# Nanobody mutations at the interface with a PD(D/E)XK endonuclease domain

The target was a PD(D/E)XK endonuclease domain-containing protein from Acidobacteriota.

Target sequence: MVSLASLMHSTHQKGEIALLKVQLRAAEKGIILSKPLIDSRYDFILDDGQKLERVQVKYASGKAQNSQGSIRVNLKSWEGRRMRRKYCADEVDALLVYIPQIDEVLRFDASFFCERTGFIVRIEPAKNGQTKGTLNAKDFVW

Starting nanobody, numbered sequentially along the chain: QVQLVESGGGLVQAEGSLRLSCLVSGDGVTLPLIGWYRQAPGKQREFVARIIGDDFKEYADSVRGRFTISKDNSKKTLYLQMGSLQPEDTAVYYCRLDGAYSYWGQGTQVTVSS

Computed backbone of the complex, before any changes:
Amino acid sequence: MVSLASLMHSTHQKGEIALLKVQLRAAEKGIILSKPLIDSRYDFILDDGQKLERVQVKYASGKAQNSQGSIRVNLKSWEGRRMRRKYCADEVDALLVYIPQIDEVLRFDASFFCERTGFIVRIEPAKNGQTKGTLNAKDFVW
Amino acid sequence: QVQLVESGGGLVQAEGSLRLSCLVSGDGVTLPLIGWYRQAPGKQREFVARIIGDDFKEYADSVRGRFTISKDNSKKTLYLQMGSLQPEDTAVYYCRLDGAYSYWGQGTQVTVSS
């Protein structure tokens, strides 16, 4: 029997949790999500009543090496499904990242994430302020 | 109600300089990821420069060494100092703010004559 307090989930369970968290947040915001009928480069169409966005969903829980209080968002594995960085903006508008440590969904625009193999998001204040170029999660909470 | 308003565009001779400003308004707005994009007639909008977090700056290769991006968090204003301007820099320049949501400004025209 798996305890609800367990911190270890399979890769498929983590993906499913992220999808459900995005759906919950969308419902709370009054945003309509549509799912493509066939496999595609995005998980949902996000409809906020003014525009439609193609969004990809990810689960990110891995602590960044040598950066206490930060989570690494790794994009390499998912880019290998024939989605190159320069093609990403043509097919995906935003990335929604569920971070279980803070129980938040973060939003990043394609113009930022599609040019990267990954990035670091800070979820705790830096103890000595030595982390340049790091994004603070609170500024991207969707 | 976040709004971005660009200013400082105009007509300038080749090799000249311009300074663009982008005023960001809205209660409690911060500038966690803010930058400049441009769109020349008949072309897709392209990245010019951005600031990530406090002061980490990235530039497109075509403008590196000629353009300088900066911001003033207390004034909620983003700047682009453009030097050594060439006719190929002619475009509408757009300010973009990224955070929980993404916003575009209306743009300011920059025209560089030969």

None of these binders was made or assayed, and all structures and binding effects are predictions.

## CDR3 and its CDR1 neighbours

The predicted interaction with the target suffered greatly in the D98Y/G99F mutant. In CDR3, Asp98 had lain near the like-charged target Asp109, while Gly99 grazed target Arg107, Asp139 and Phe140. No reliable pose emerged, suggesting that the aromatic pair cost more room than removing the repulsion was worth.

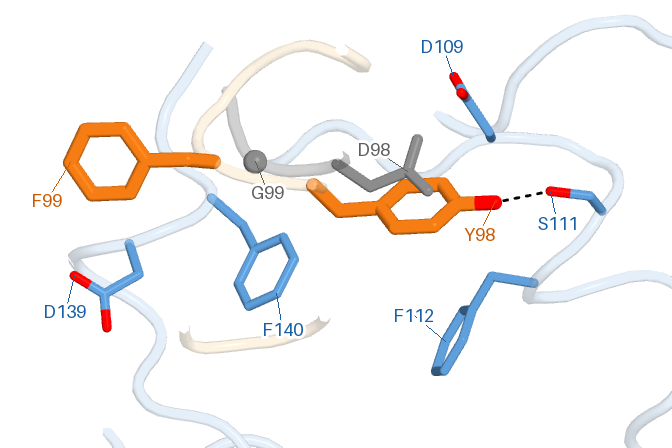
D98Y and G99F near target Asp109, Asp139 and Phe140, with old side chains gray, new ones orange and target residues blue. Dashes in these pictures mark polar contacts in a single prediction; the text goes by what most predictions agree on, which may be fewer bonds.

For mutant T30W/R96G, predicted binding was greatly diminished. Thr30 in CDR1 had only brushed target Asp139, whereas Arg96 in CDR3 had packed against target Asp109 and formed a salt bridge with it. Glycine can do neither, which may explain why the mutant could not be placed with confidence, although the bulky tryptophan could also have contributed.

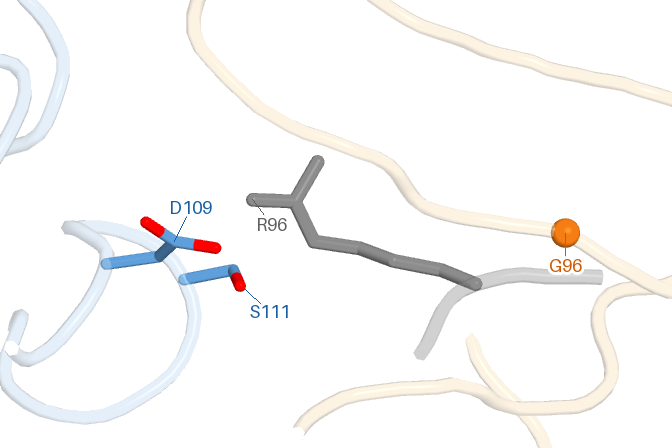
R96G near target Asp109 and Ser111.

The L33R/G99S form was predicted to perform on a par with the working design, still the starting nanobody. In CDR1, Arg33 kept leucine's packing against target Phe112, but lost Phe140 and approached the like-charged Arg116. Ser99 added a hydrogen bond to the target's Asp139 backbone, and the binder's Tyr101 engaged target Arg107 and Trp142. Gains and losses apparently cancelled.

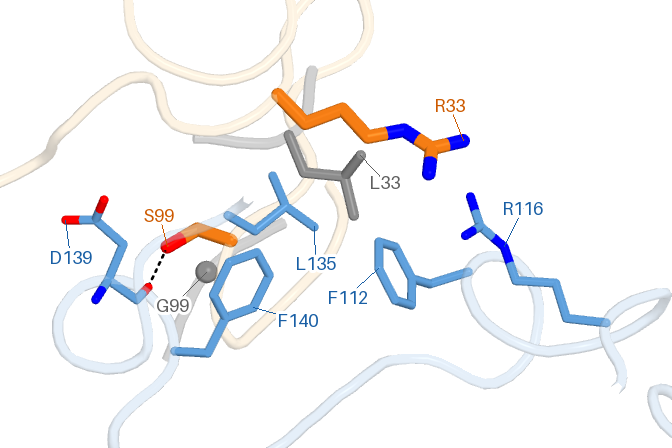
L33R and G99S near target Phe112, Arg116, Asp139 and Phe140.

G99P with Y101I sharply weakened predicted binding. Pro99 only skimmed target Asp139 and Phe140, and Ile101 lost tyrosine's faint contacts with target Lys29 and Arg107. Such small changes explain little, though proline may have restricted the CDR3 backbone.

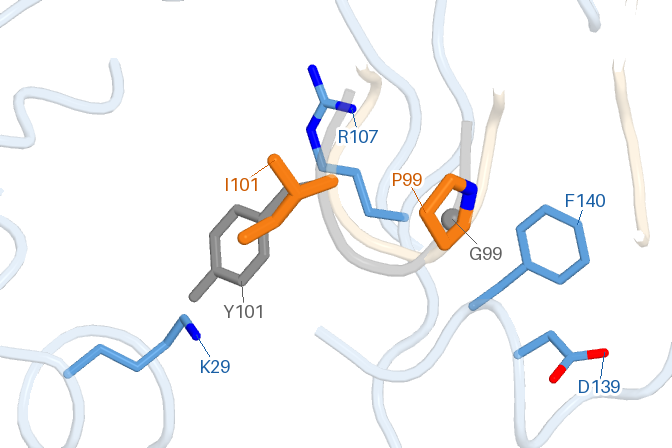
G99P and Y101I near target Lys29, Arg107, Asp139 and Phe140.

The modelled interaction also suffered greatly with P32I/G99V. Ile32 in CDR1 extended proline's packing on target Asp139 and Phe140 to Leu135, and Val99 rested against Asp139, while the binder's Arg96 stopped packing on target Asp109. The added packing was no guide to the outcome, perhaps because valine offers a carboxylate no polar partner.

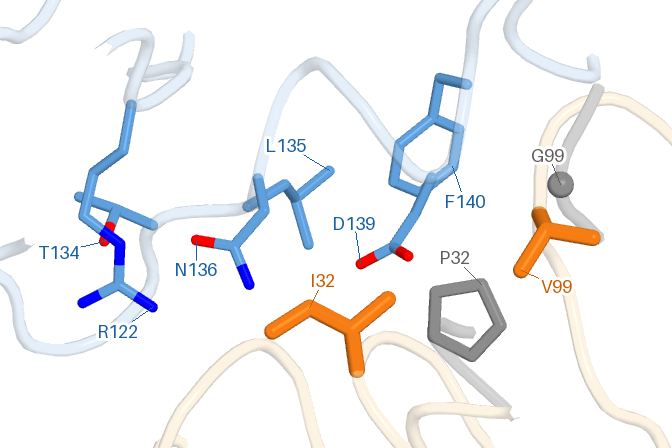
P32I and G99V near target Leu135, Asp139 and Phe140.

## Around the target's Asp109, Ser111 and Asp139

In mutant R50K/Y101R, predicted binding was essentially preserved. Lys50 in CDR2 retained arginine's hydrogen bond to the target's Ser111 backbone and its proximity to Arg116, but lost the salt bridge to Glu115. Arg101, like tyrosine, scarcely reached target Arg107. The Glu115 bridge therefore seemed dispensable.

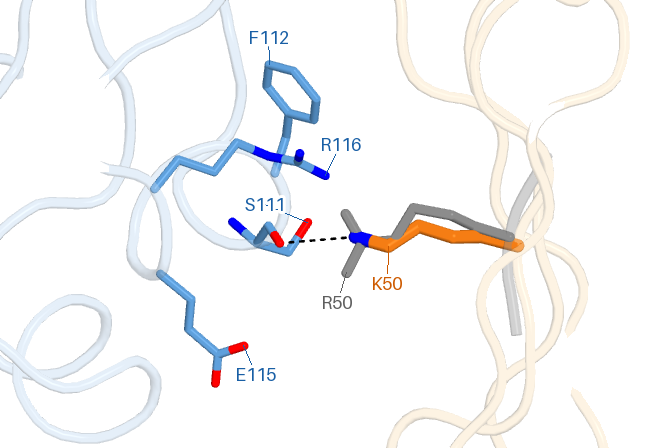
R50K near target Ser111, Glu115 and Arg116.

The P32A/G99K form was predicted to bind better than the working design. Ala32 gave up proline's packing on target Asp139 and Phe140, but Lys99 formed a salt bridge with Asp139. The binder's Ala100 gained a backbone hydrogen bond to target Arg107, and its Tyr101 packed on Arg107 and hydrogen-bonded to Trp142. Similar CDR3 contacts had accompanied Ser99 without a net gain, making the charge pair a plausible, though not isolated, cause. Both mutations entered the working design.

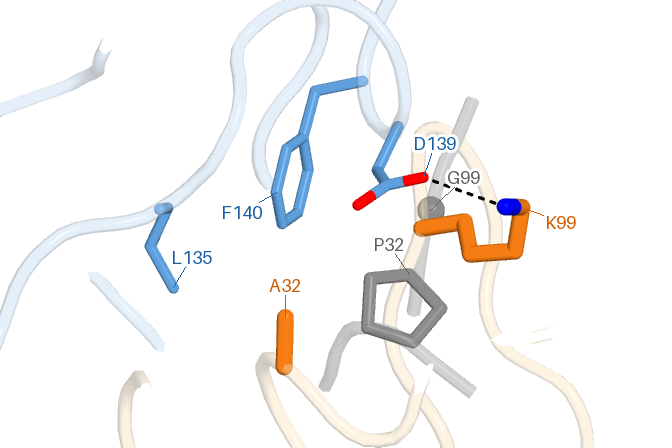
P32A and G99K near target Leu135, Asp139 and Phe140.

R50F with R96K greatly weakened predicted binding. Lys96 preserved arginine's salt bridge to target Asp109 and hydrogen bond to Ser111. Phe50, unable to donate a side-chain hydrogen bond, lost the target's Ser111 backbone and merely grazed Arg116. This pointed toward position 50, without clearing the lysine.

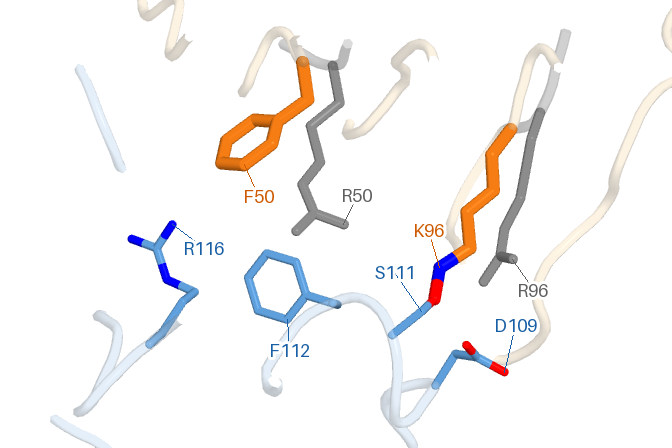
R50F and R96K near target Asp109, Ser111 and Arg116.

The computed interaction suffered badly in L33M/R96N. Met33 still packed against target Phe112 and Leu135 but no longer against Phe140. The short, neutral Asn96 held neither target Asp109 nor Ser111, and the binder's Arg50 also released the Ser111 backbone. These polar losses probably outweighed new packing by the binder's Ala32 and Lys99.

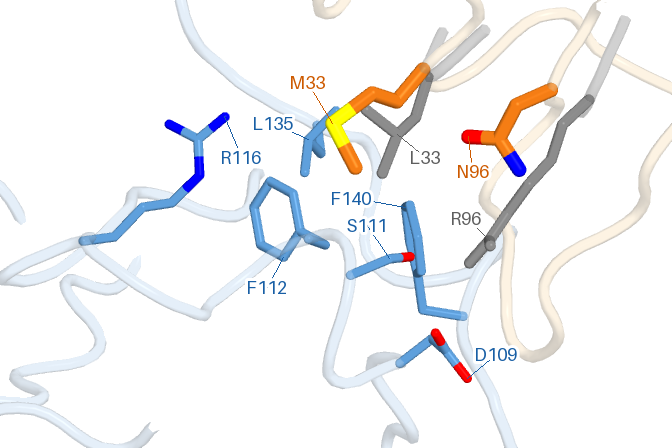
L33M and R96N near target Asp109, Ser111, Phe112 and Phe140.

For mutant G53L/R96S, predicted binding was diminished. Leu53 in CDR2 packed on target Leu135, which glycine had only skirted, but Ser96 lost its hold on target Asp109 and Ser111. The nanobody shifted, and its Ile52 left Leu135. The new hydrophobic contact apparently could not compensate for the missing salt bridge.

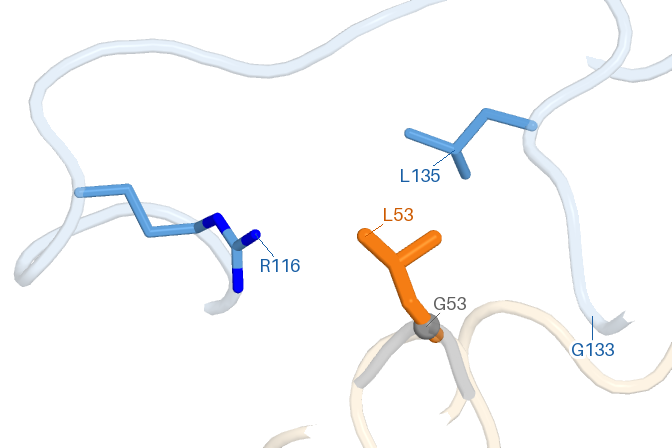
G53L near target Arg116, Gly133 and Leu135, with the old binder laid onto the new pose.

## CDR2 and the region around the target's Phe112 and Phe140

The F56M/D98N form was expected to bind about as well as the working design, which was retained. In CDR2, Met56 abandoned phenylalanine's packing on target Gly133. Asn98 lightly touched target Asp109, Ser111 and Phe140, and the binder's Ser102 gained a hydrogen bond to Asp109. Neither the ring at 56 nor the charge at 98 appeared essential.

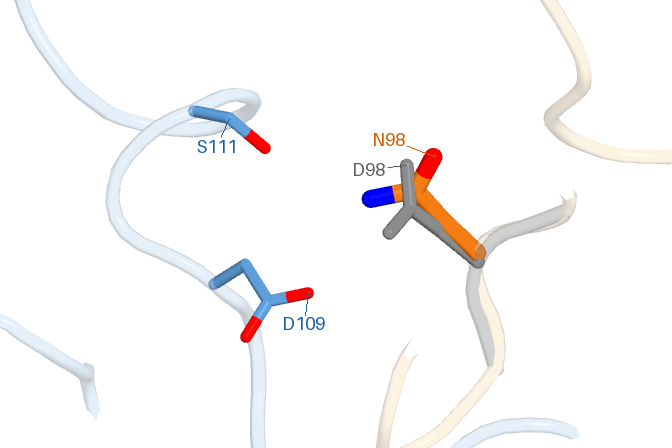
D98N near target Asp109 and Ser111.

I52N with F56N weakened predicted binding. In CDR2, Ile52 had packed against target Phe112, Gly133 and Leu135, whereas the polar Asn52 only brushed Arg116. Asn56 lost target Gly133, but that loss had been tolerated with methionine, so removing the hydrophobic isoleucine was the likelier cause.

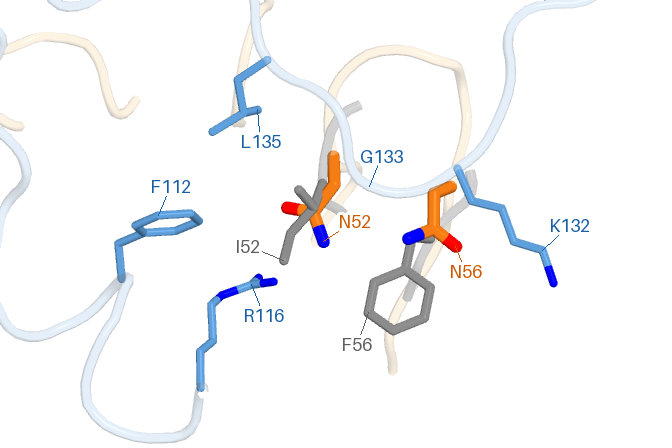
I52N and F56N near target Phe112, Gly133 and Leu135.

The predicted interaction suffered severely with D98F/A100L, and no dependable pose was found. Asp98 had scarcely met target Phe140, but Ala100 had packed against it while its backbone hydrogen-bonded to target Arg107 and Asp139. Either larger side chain may have crowded this close approach, and an aromatic residue at 98 had accompanied the same result before.

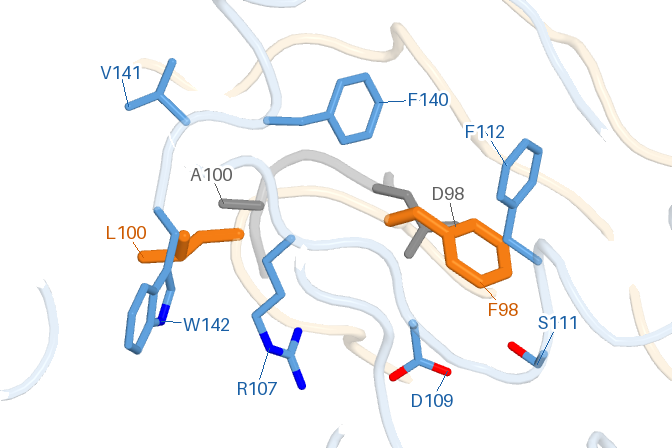
D98F and A100L near target Arg107, Asp109 and Phe140.

In mutant L33F/G53L, predicted binding was greatly diminished, again without a credible pose. Leu33 had fitted against target Phe112, Leu135 and Phe140, with Gly53 beside target Gly133 to Leu135. Because Leu53 had previously allowed a shifted complex, the rigid ring at 33 was suspect, although both mutations added bulk.

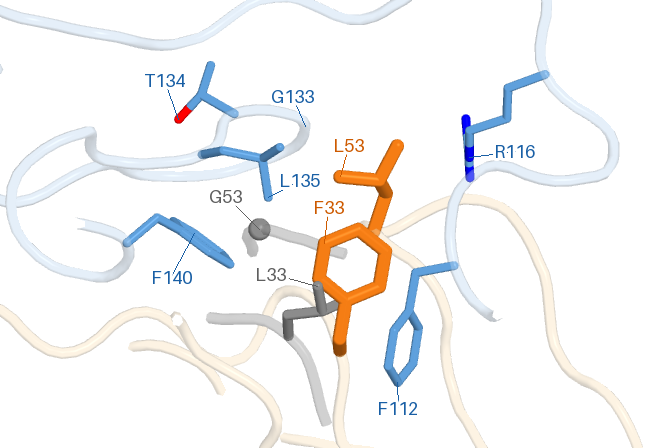
L33F and G53L near target Phe112, Leu135 and Phe140.

The I52V/A100S form was predicted to perform worse than the working design. Val52 kept target Phe112 and Leu135 but lost Gly133. Ser100 still packed on target Phe140, yet its backbone bonds to Arg107 and Asp139 disappeared, as did the hold of the binder's Tyr101 on target Arg107 and Trp142. Even a small hydroxyl may have unsettled CDR3.

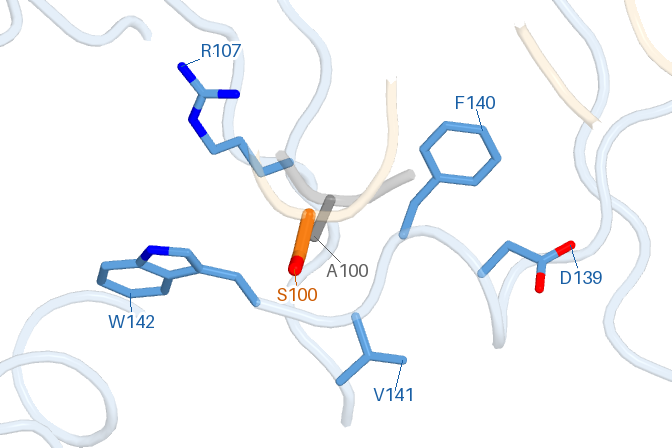
A100S near target Arg107, Asp139, Phe140 and Trp142.

L33Y with E58P sharply weakened predicted binding and left the pose uncertain. Tyrosine put another ring where leucine had met target Phe112, Leu135 and Phe140, while proline removed the salt bridge between Glu58 in CDR2 and target Arg116. Crowding, lost charge or backbone strain could each have been responsible.

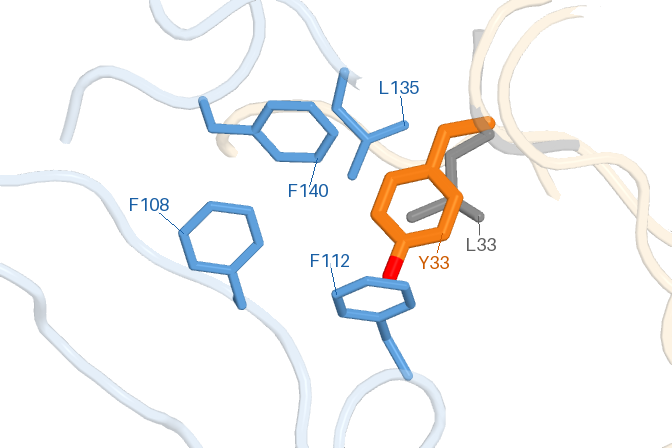
L33Y near target Phe112, Leu135 and Phe140, with the mutant laid onto the earlier design's pose.

The predicted interaction benefited from F56E/D98E. Glu56 exchanged phenylalanine's packing on target Gly133 for a salt bridge with Arg116, joining the binder's Glu58. Glu98 reached target Asp109, Ser111 and Phe112 as well as Phe140, but only lightly. Since neutral residues at 56 had brought no gain, charge complementarity was the likelier explanation. Both mutations were carried into the working design.

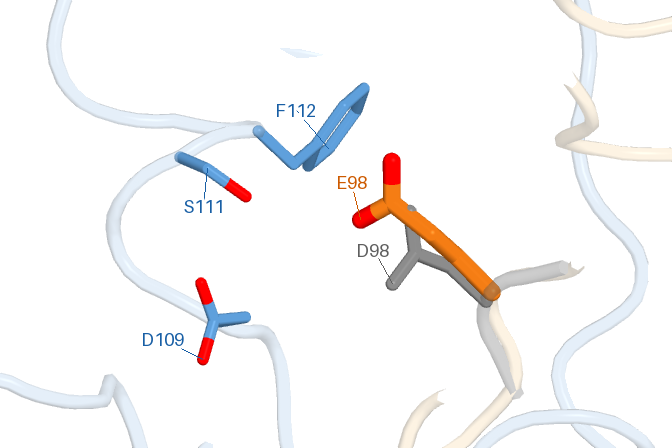
D98E near target Asp109, Ser111 and Phe112.

For mutant R50Y/I52M, predicted binding was diminished. Tyr50 still packed on target Phe112 and replaced repulsion from Arg116 with a hydrogen bond, but lost the Ser111 backbone. Met52 kept target Leu135 while trading Phe112 for Arg116. The binder's Leu33 also left target Phe140, and its Glu58 lost the Arg116 bridge, so relieving one repulsion seemed to cost too much elsewhere.

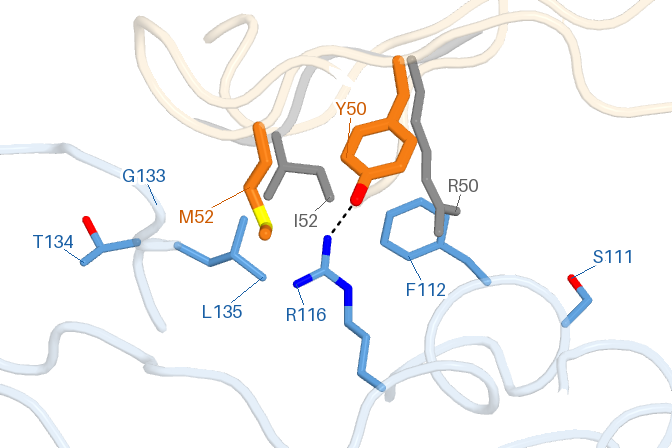
R50Y and I52M near target Ser111, Phe112, Arg116 and Leu135.

## The interface as a whole

The best design combined P32A, F56E, D98E and G99K. It was predicted to bind far better than the starting nanobody, with a confidently modelled interface.

Final sequence: QVQLVESGGGLVQAEGSLRLSCLVSGDGVTLALIGWYRQAPGKQREFVARIIGDDEKEYADSVRGRFTISKDNSKKTLYLQMGSLQPEDTAVYYCRLEKAYSYWGQGTQVTVSS

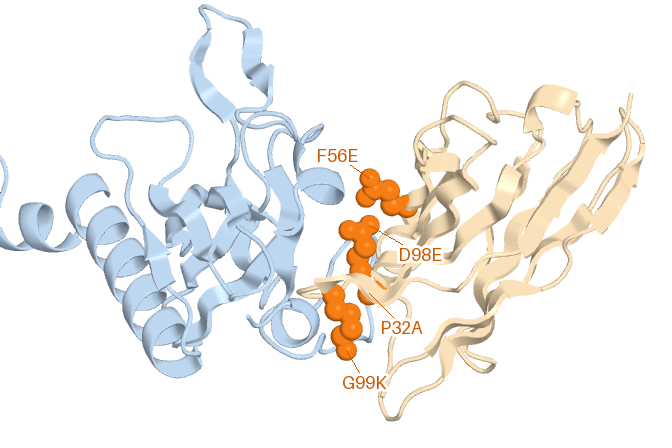
The final complex, with the target pale blue, the binder pale orange and side chains differing from the start as orange spheres.

Because mutations came in pairs, individual preferences remained inferences. The predictions favored charged partners around a closely fitted hydrophobic patch: binder Arg96 for target Asp109, Lys99 for Asp139, and Glu56 and Glu58 for Arg116. At binder position 50 they favored arginine or lysine, able to hydrogen-bond to the target's Ser111 backbone.

The patch formed by target Phe112, Leu135 and Phe140 was best served by binder Leu33 and Ile52, although arginine at 33 was tolerated. A small Ala100 let the CDR3 backbone bond to target Arg107 and Asp139, with the binder's Tyr101 against Arg107 and Trp142.

The predictions argued against aromatic residues at binder positions 33, 50 and 98, neutral residues at 96, nonpolar replacements at 99, and enlarging 53 or 100. Overall, they favored matching the target's charges over adding hydrophobic bulk.